# Mutating a helical minibinder against a Rhizobium BON domain

A lone phenylalanine is the only aromatic residue in the site studied here, on a BON domain-containing protein from Rhizobium. It sits on a helix whose exposed face is largely alanine and glutamate, flanked by acidic loops and a short strand. The binder is a 63-residue minibinder with two helices. Every structure is computed and every binding outcome is inferred from those models, with nothing measured.

Target sequence: MVFKPGTFFGEQPEIEVEFKNHAKLEEDIANALAVAGGIDAADVNVTVDGAGVVLSGSVATQEEIARATAVAEAISGTHPVRNDIAIG

Starting binder: SDEDIREIIRILNEIISIIRETISIVRANGSSSASIRAIKAARLVIKVKLRNALRLLERVLNQ

Here is the predicted structure of the unmutated complex.
Amino acid sequence: MVFKPGTFFGEQPEIEVEFKNHAKLEEDIANALAVAGGIDAADVNVTVDGAGVVLSGSVATQEEIARATAVAEAISGTHPVRNDIAIG
Amino acid sequence: SDEDIREIIRILNEIISIIRETISIVRANGSSSASIRAIKAARLVIKVKLRNALRLLERVLNQ
């Protein structure tokens, strides 16, 4: 058995929980974008890290950018949402 | 760890299931808007799941 987390080499419980939470949030946002009406989100990327949610990639219209952001904000909880989506 | 490896396998099985469902929808609907929407939805979700499986694999290789 290793040392307790957080002593000398401890990145175990908090890092594992944070990874799982970020991965789940990414998947939840991706699923919501995939089923949302009014967005062709096939070229949208969802990334979650310690700074928050970043939406990137491309959509066809400004209205789709706003809708994608709103969908992500509805799910993101305390994570801020940054919109880096381009029109393309 | 063994838990991470099991999670990777679970994610891959989910991806396979999405692909099979998408193929079934396309076979049933041909080149309709339902098929196009199913393919686009599958692409987005699979992309995120593959990225997360790769992150887990990298963690396993660094343990």
């Amino acid at each position: 058995m290793v040392f307790k987390p957080g002593t000398f080499f401890g990145e175990q419980p908090e890092i594992e929980v944070e990874f799982k939470n970020h991965a789940k949030l990414e998947e939840d946002i991706a699923n919501a974008l995939a089923v949302a009406g009014g967005i062709d989100a096939a070229d949208v990327n969802v990334t979650v890290d310690g700074a928050g949610v970043v939406l990137s990639g491309s959509v066809a219209t400004q209205e789709e950018i706003a809708r994608a952001t709103a969908v992500a904000e509805a799910i993101s909880g305390t994570h801020p949402v940054r919109n880096d989506i381009a029109i393309g | 760890s063994d838990e991470d490896i099991r999670e990777i396998i679970r994610i891959l099985n989910e991806i396979i299931s999405i692909i099979r469902e998408t193929i079934s929808i396309v076979r049933a609907n041909g080149s309709s808007s339902a098929s196009i929407r199913a393919i686009k939805a599958a692409r987005l979700v699979i992309k995120v799941k593959l990225r997360n499986a790769l992150r887990l694999l990298e963690r396993v290789l660094n343990q």

The binder starts with its second helix lying across the site, from K40 beside target D40 to L56 against target F19. Each mutant is made from the incumbent, the best design so far, and compared with it. All mutations are in the binder.

## 1. Position 51

Changing R to K at position 51 leaves predicted affinity about the same. Both side chains reach from helix 2 to form a salt bridge with target E26 and a hydrogen bond to the backbone of target V46. Either positive group appears to serve, and the starting design remains the incumbent.

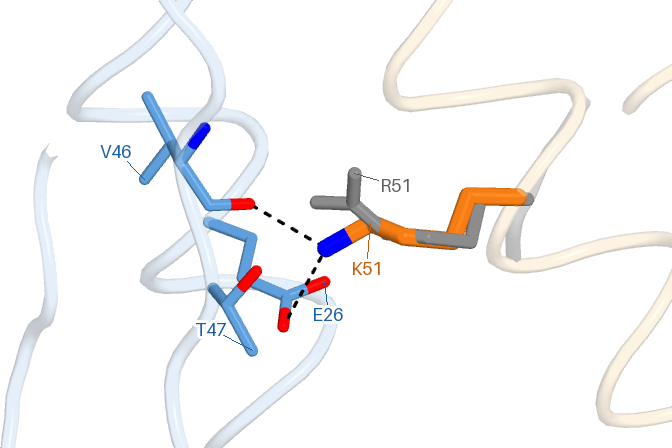
R to K at position 51 beside target E26, V46 and T47, with the old side chain gray, the new one orange and target residues blue. In every panel, a dashed line is a polar contact in that particular model; the text counts only contacts that most of the models share.

## 2. Position 59

With R to S at position 59, the mutant ranks level with the incumbent and is set aside. The arginine, near the end of helix 2, only grazes target E16 and F19. Serine makes no lasting contact, but there seems to be little to lose.

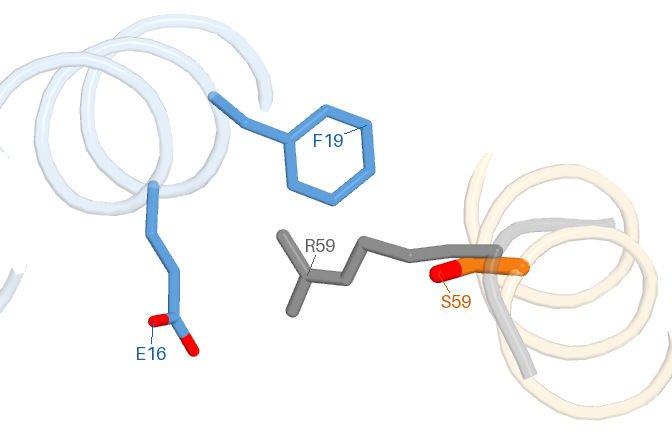
R to S at position 59, near target E16 and F19.

## 3. Positions 43 and 59

Pairing R to S at position 43 with R to V at position 59 makes no appreciable difference to predicted binding, and neither is kept. Binder R43 rests against target A42 and pairs with target D43, while neither new side chain holds a contact. That salt bridge looks dispensable, as charge pairs open to water often are.

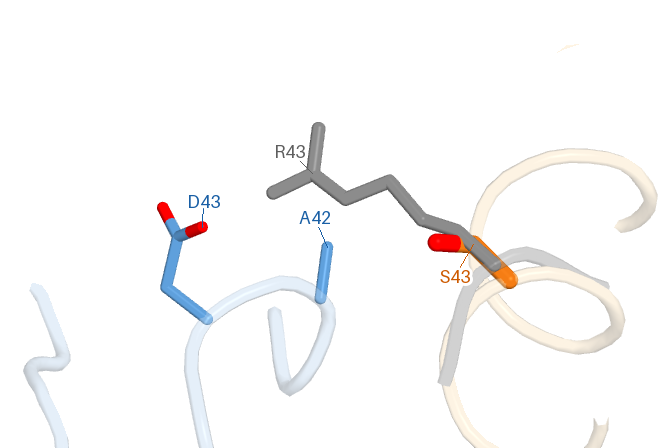
R to S at position 43, with target A42 and D43.

## 4. Positions 21 and 44

E to D at position 21 and L to V at position 44 together leave the ranking essentially unchanged, so the incumbent stays. Position 21, on helix 1, has no stable target contact in either form. Binder L44 nestles among target A30, L33, A34 and A41, and the shorter valine reaches only the last two. Binder K47 also loses its hydrogen bond to the backbone of target V44, yet the smaller footprint appears sufficient.

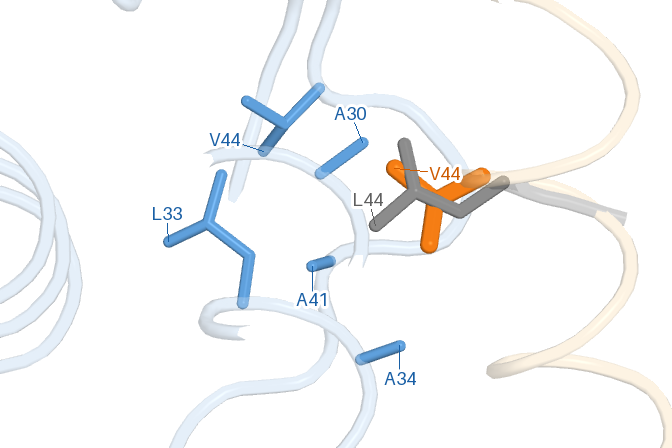
L to V at position 44, among target A30, L33, A34, A41 and V44.

## 5. Position 44

Predicted affinity falls with L to W at position 44. Leucine fits a hydrophobic patch made mostly of target alanines, whereas the tryptophan mutant cannot be placed reliably on the target. The indole may be too bulky for so close an approach, though there are no trustworthy new contacts to confirm it.

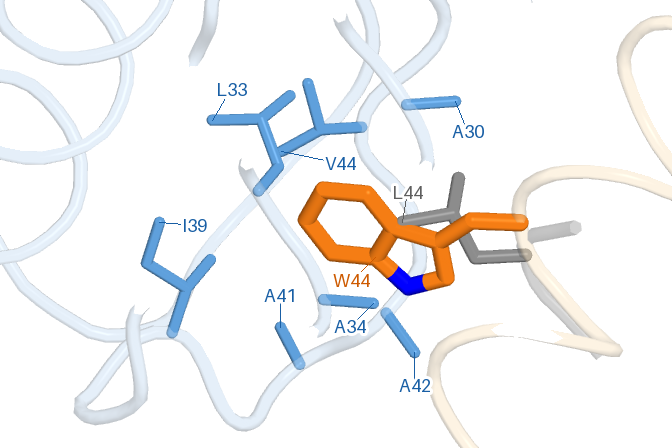
L to W at position 44, with target residues including A30, L33, A34 and A41.

## 6. Position 41

The mutant carrying A to I at position 41 ranks lower. Binder A41 meets target A34, a contact between two very small side chains, and with isoleucine the binding arrangement becomes uncertain. A larger, branched residue plausibly holds the two helices apart.

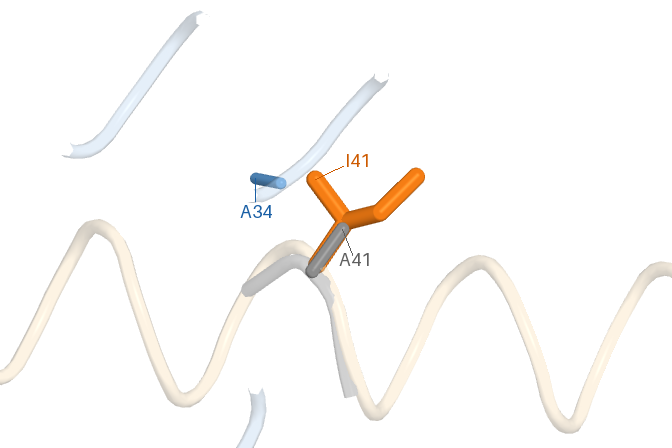
A to I at position 41, opposite target A34.

## 7. Positions 44 and 56

Combining L to T at position 44 with L to I at position 56 is predicted to weaken binding. The original leucines cover the target's alanine patch and its F19, respectively, and the mutant yields no dependable complex. Threonine would bring a hydroxyl to a nonpolar surface, and isoleucine would move a branch nearer the backbone. Either or both could be responsible.

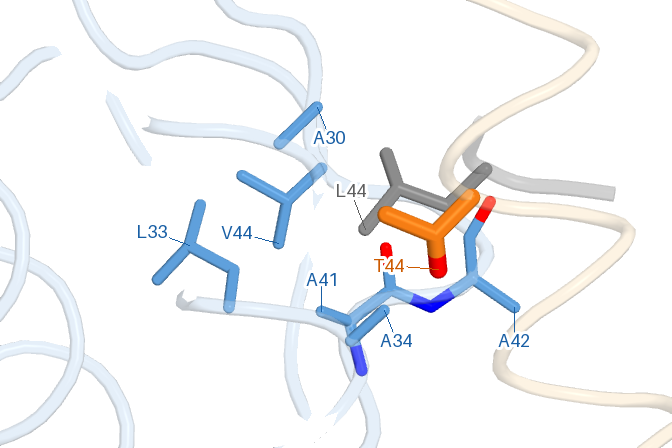
L to T at position 44, facing target A30, L33, A34 and A41.

## 8. Positions 43 and 45

R to W at position 43 plus V to Y at position 45 lowers predicted affinity. In the incumbent, R43 contacts target A42 and D43, and V45 lies against target N31. How the mutant sits is unclear. Serine is tolerated at position 43, so added aromatic bulk is a likelier cause than the missing salt bridge, although neither position can be singled out.

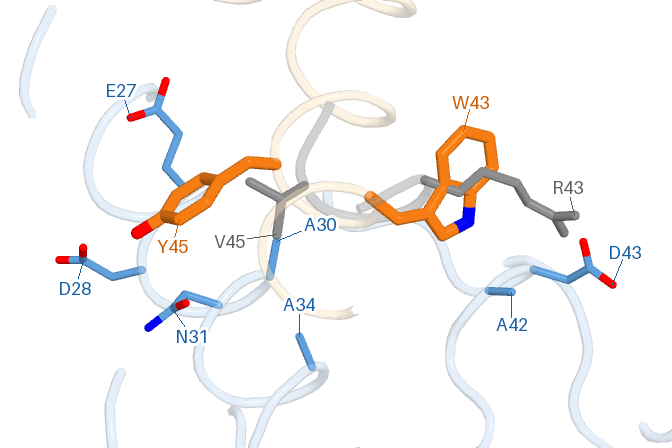
V to Y at position 45 and R to W at position 43, with target residues including N31, A34, A42 and D43.

## 9. Position 48

V to N at position 48 ranks below the incumbent. The valine sits midway along the interface against target E26, E27 and A30, and no convincing bound arrangement emerges with asparagine. Even glutamates offer nonpolar carbon along their side chains, which valine probably covers better than a polar amide can.

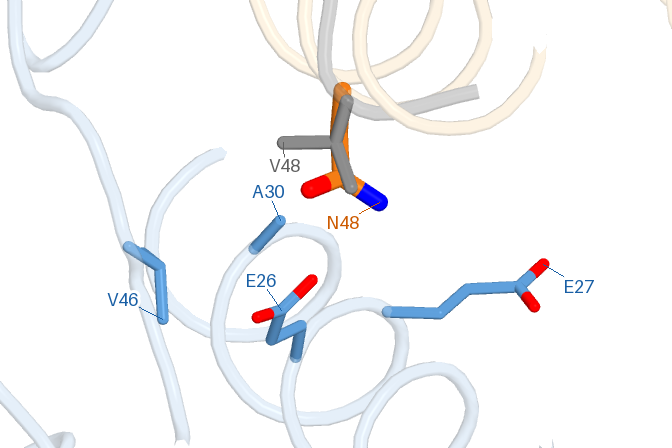
V to N at position 48, amid target E26, E27, A30 and V46.

## 10. Position 4

Predicted affinity rises sharply with D to V at position 4, and this mutant becomes the incumbent. The aspartate on helix 1 puts a negative charge close to target E16. Valine instead lies against target E14, with a backbone hydrogen bond to that residue.

Its neighbours join in. Binder E3 leaves its own close approach to target E16 and gains packing and a backbone hydrogen bond with target E14, while binder E7 meets target I15. Binder V48 loses contact with target A30. Removing the repulsion apparently lets helix 1 and the acidic loop come together, extending the interface.

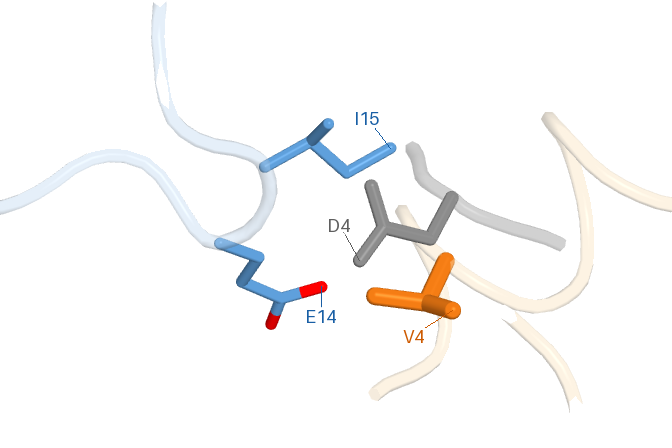
D to V at position 4, beside target E14 and I15.

## 11. Position 40

K to Q at position 40 ranks about even with the new incumbent and is not carried forward. Lysine leans on target D40 and A42 and forms a salt bridge with the former, whereas glutamine merely brushes target A34 and A42. A second charge pair with this loop thus seems to contribute little.

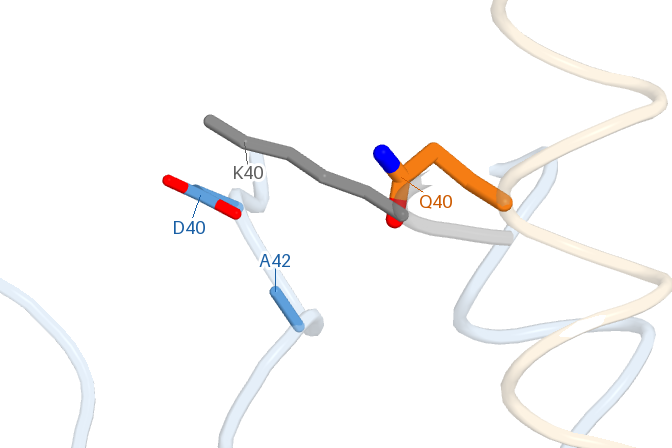
K to Q at position 40, near target D40 and A42.

## 12. Positions 2 and 47

D to R at position 2, made with K to L at position 47, is predicted to weaken binding. Position 2 only skims target E14 before and after. Binder K47 donates hydrogen bonds to target N45 and the backbone of target V44, which a leucine side chain cannot do. The backbone hydrogen bond between binder E3 and target E14 also goes, as does the contact of binder L44 with target A41. Losing the bonds to the strand is a plausible cause, but the two mutations are not separated.

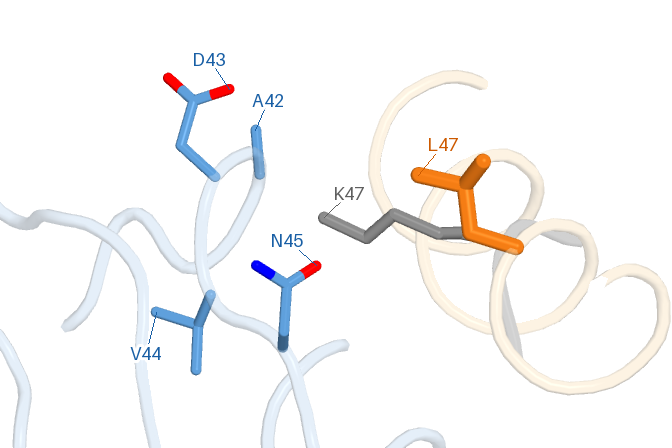
K to L at position 47, alongside target A42, D43, V44 and N45.

## 13. Position 43

Predicted affinity holds steady with R to I at position 43, and the incumbent is retained. Isoleucine gives up the contacts with target A42 and D43, and binder K47 loses its hydrogen bond to the backbone of target V44. As with serine, the arginine appears optional.

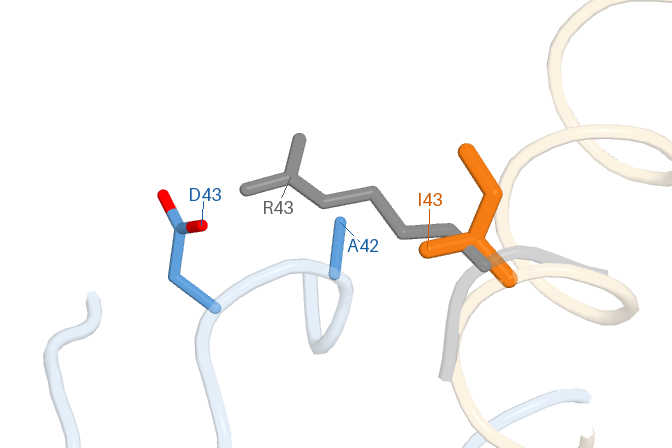
R to I at position 43, with target A42 and D43.

## 14. Position 56

On its own, L to I at position 56 ranks far lower. Leucine touches both target I15 and F19, while isoleucine keeps only F19. Binder E3 and V4 lose their packing against target E14, and E3 its backbone hydrogen bond as well. New contacts, from binder V48 to target A30 and from binder R59 and Q63 to target F9, do not compensate. Leucine's shape may help hold the target loop where helix 1 can meet it.

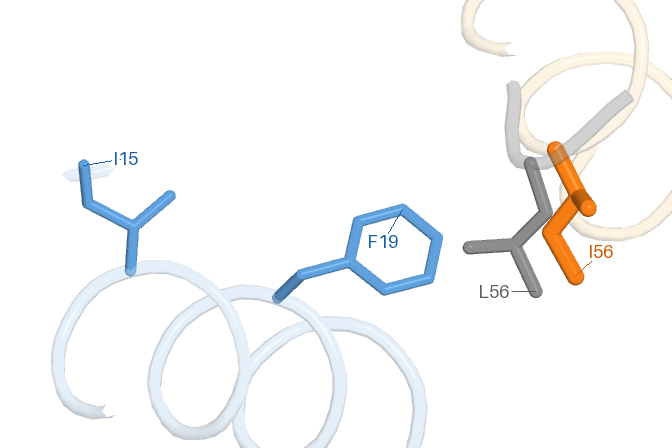
L to I at position 56, against target I15 and F19.

## 15. Positions 52 and 55

With N to K at position 52 and R to Y at position 55, predicted affinity falls steeply. Both original residues lie against target F19 and engage target E26, the asparagine through a hydrogen bond and the arginine through a salt bridge. The mutant has no reliable placement. Disrupting this combination of packing and polar bonds probably matters, though each mutation's share is unknown.

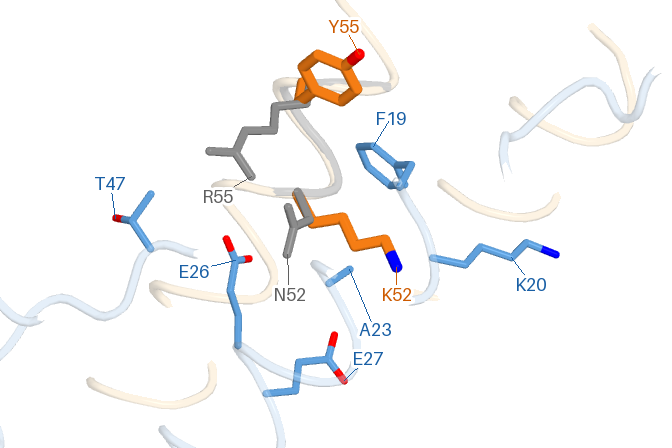
R to Y at position 55 and N to K at position 52, overlaid on the earlier design's pose, near target F19, A23, E26 and E27.

## 16. Position 49

K to Y at position 49 is predicted to strengthen binding, and it joins V4 in a new incumbent. Lysine both lies along target E27 and forms a salt bridge with it, while tyrosine keeps only the packing. A close approach of like charges, between binder E14 and target E27, also disappears. The broad ring, the eased repulsion or both may outweigh the lost charge pair.

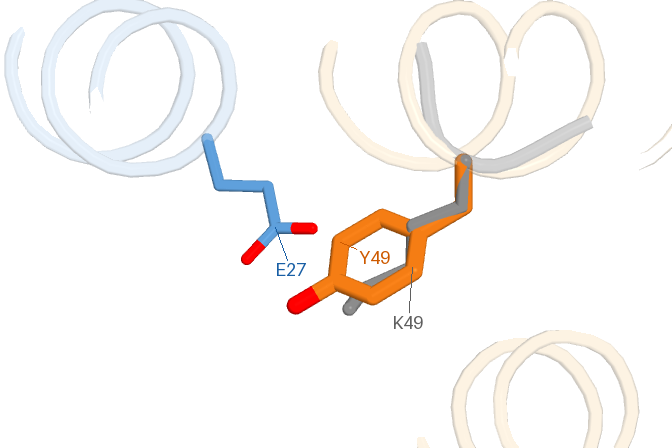
K to Y at position 49, beside target E27.

## 17. Positions 44 and 51

The mutant with L to V at position 44 and R to K at position 51 ranks higher, and both mutations are carried forward. Valine keeps target A34 and A41 but gives up target A30, L33 and V44. Lysine retains the salt bridge to target E26 without the hydrogen bond to the backbone of target V46, and binder R43 gains one to the backbone of target A42.

These contacts do not readily explain the gain. Both mutations appear in earlier mutants that rank level with the start, so the benefit may depend on their pairing or on the changed background.

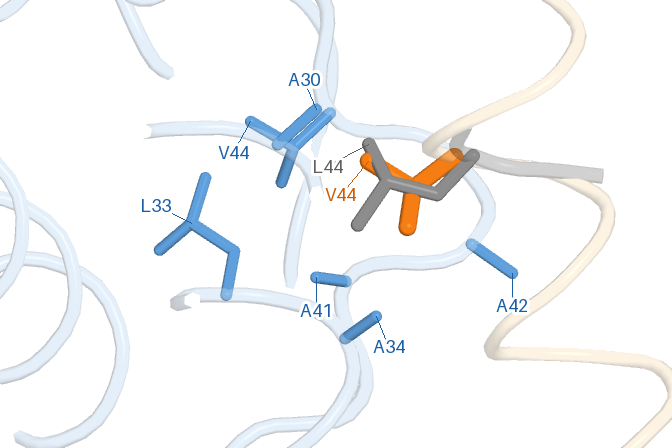
L to V at position 44, with target residues including A30, L33, A34 and A41.

## 18. Position 56

L to F at position 56 brings a large fall in predicted affinity. The ring touches target F19 and A23 but loses leucine's contact with target I15, and binder S1 and E3 lose their hydrogen bonds to target E14. Binder E7 now meets target K20, R10 pairs with target E27, and V48 regains target A30. Neither these gains nor the removal of a repulsion between binder E3 and target E14 makes up the difference. As with isoleucine, losing target I15 accompanies a looser hold on the loop.

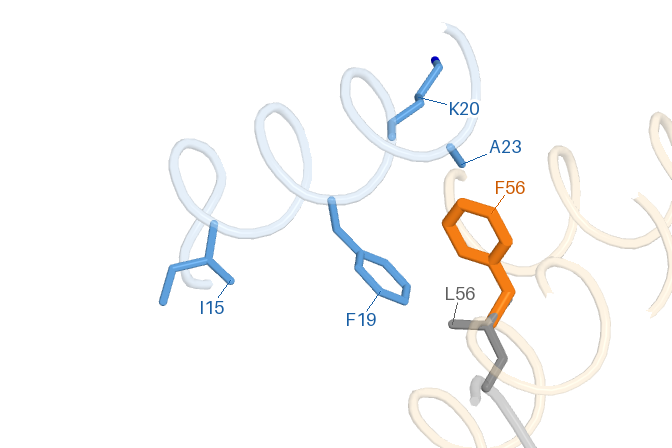
L to F at position 56, among target I15, F19, K20 and A23.

## The final design and what the target wants

The best design overall is mutant 17, which ranks far above the start and has a confidently predicted interface. It carries D to V at position 4, L to V at position 44, K to Y at position 49 and R to K at position 51.

Final binder: SDEVIREIIRILNEIISIIRETISIVRANGSSSASIRAIKAARVVIKVYLKNALRLLERVLNQ

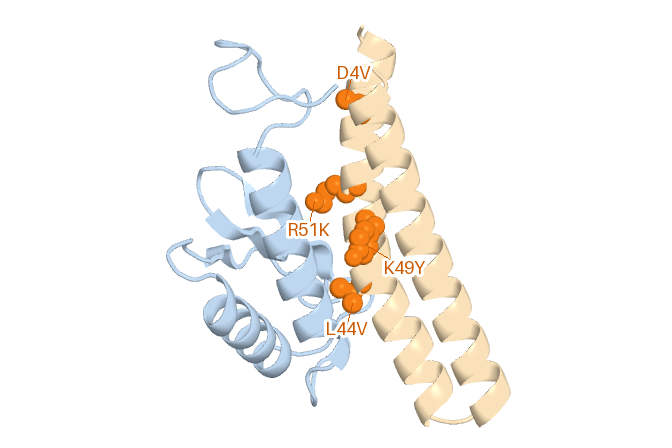
The whole final complex, with the target pale blue, the binder pale orange and side chains that differ from the start as orange spheres.

The predictions favor compact nonpolar residues where helix 2 meets the target helix: alanine at binder position 41, valine or leucine at 44, and valine at 45 and 48. Mutants that bring bulk or polarity into this strip rank lower. Beside it, tyrosine at 49 is preferred to lysine against target E27.

Around target F19 and E26, they favor keeping binder N52 and R55, with lysine or arginine at 51. Leucine at 56 spans target I15 and F19, and both isoleucine and phenylalanine are best avoided there. Binder K47 appears worth keeping for its hydrogen bonds to the target strand, whereas the positive charges at 40, 43 and 59 can each be lost at little predicted cost.

On helix 1, the predictions favor valine over aspartate at position 4, the largest single gain. That valine has no lasting target contact in the final model, where binder S1, E3 and E7 hold target E14 and I15. What seems to matter most there is keeping negative charge away from target E16, so that the helix can lie against the loop.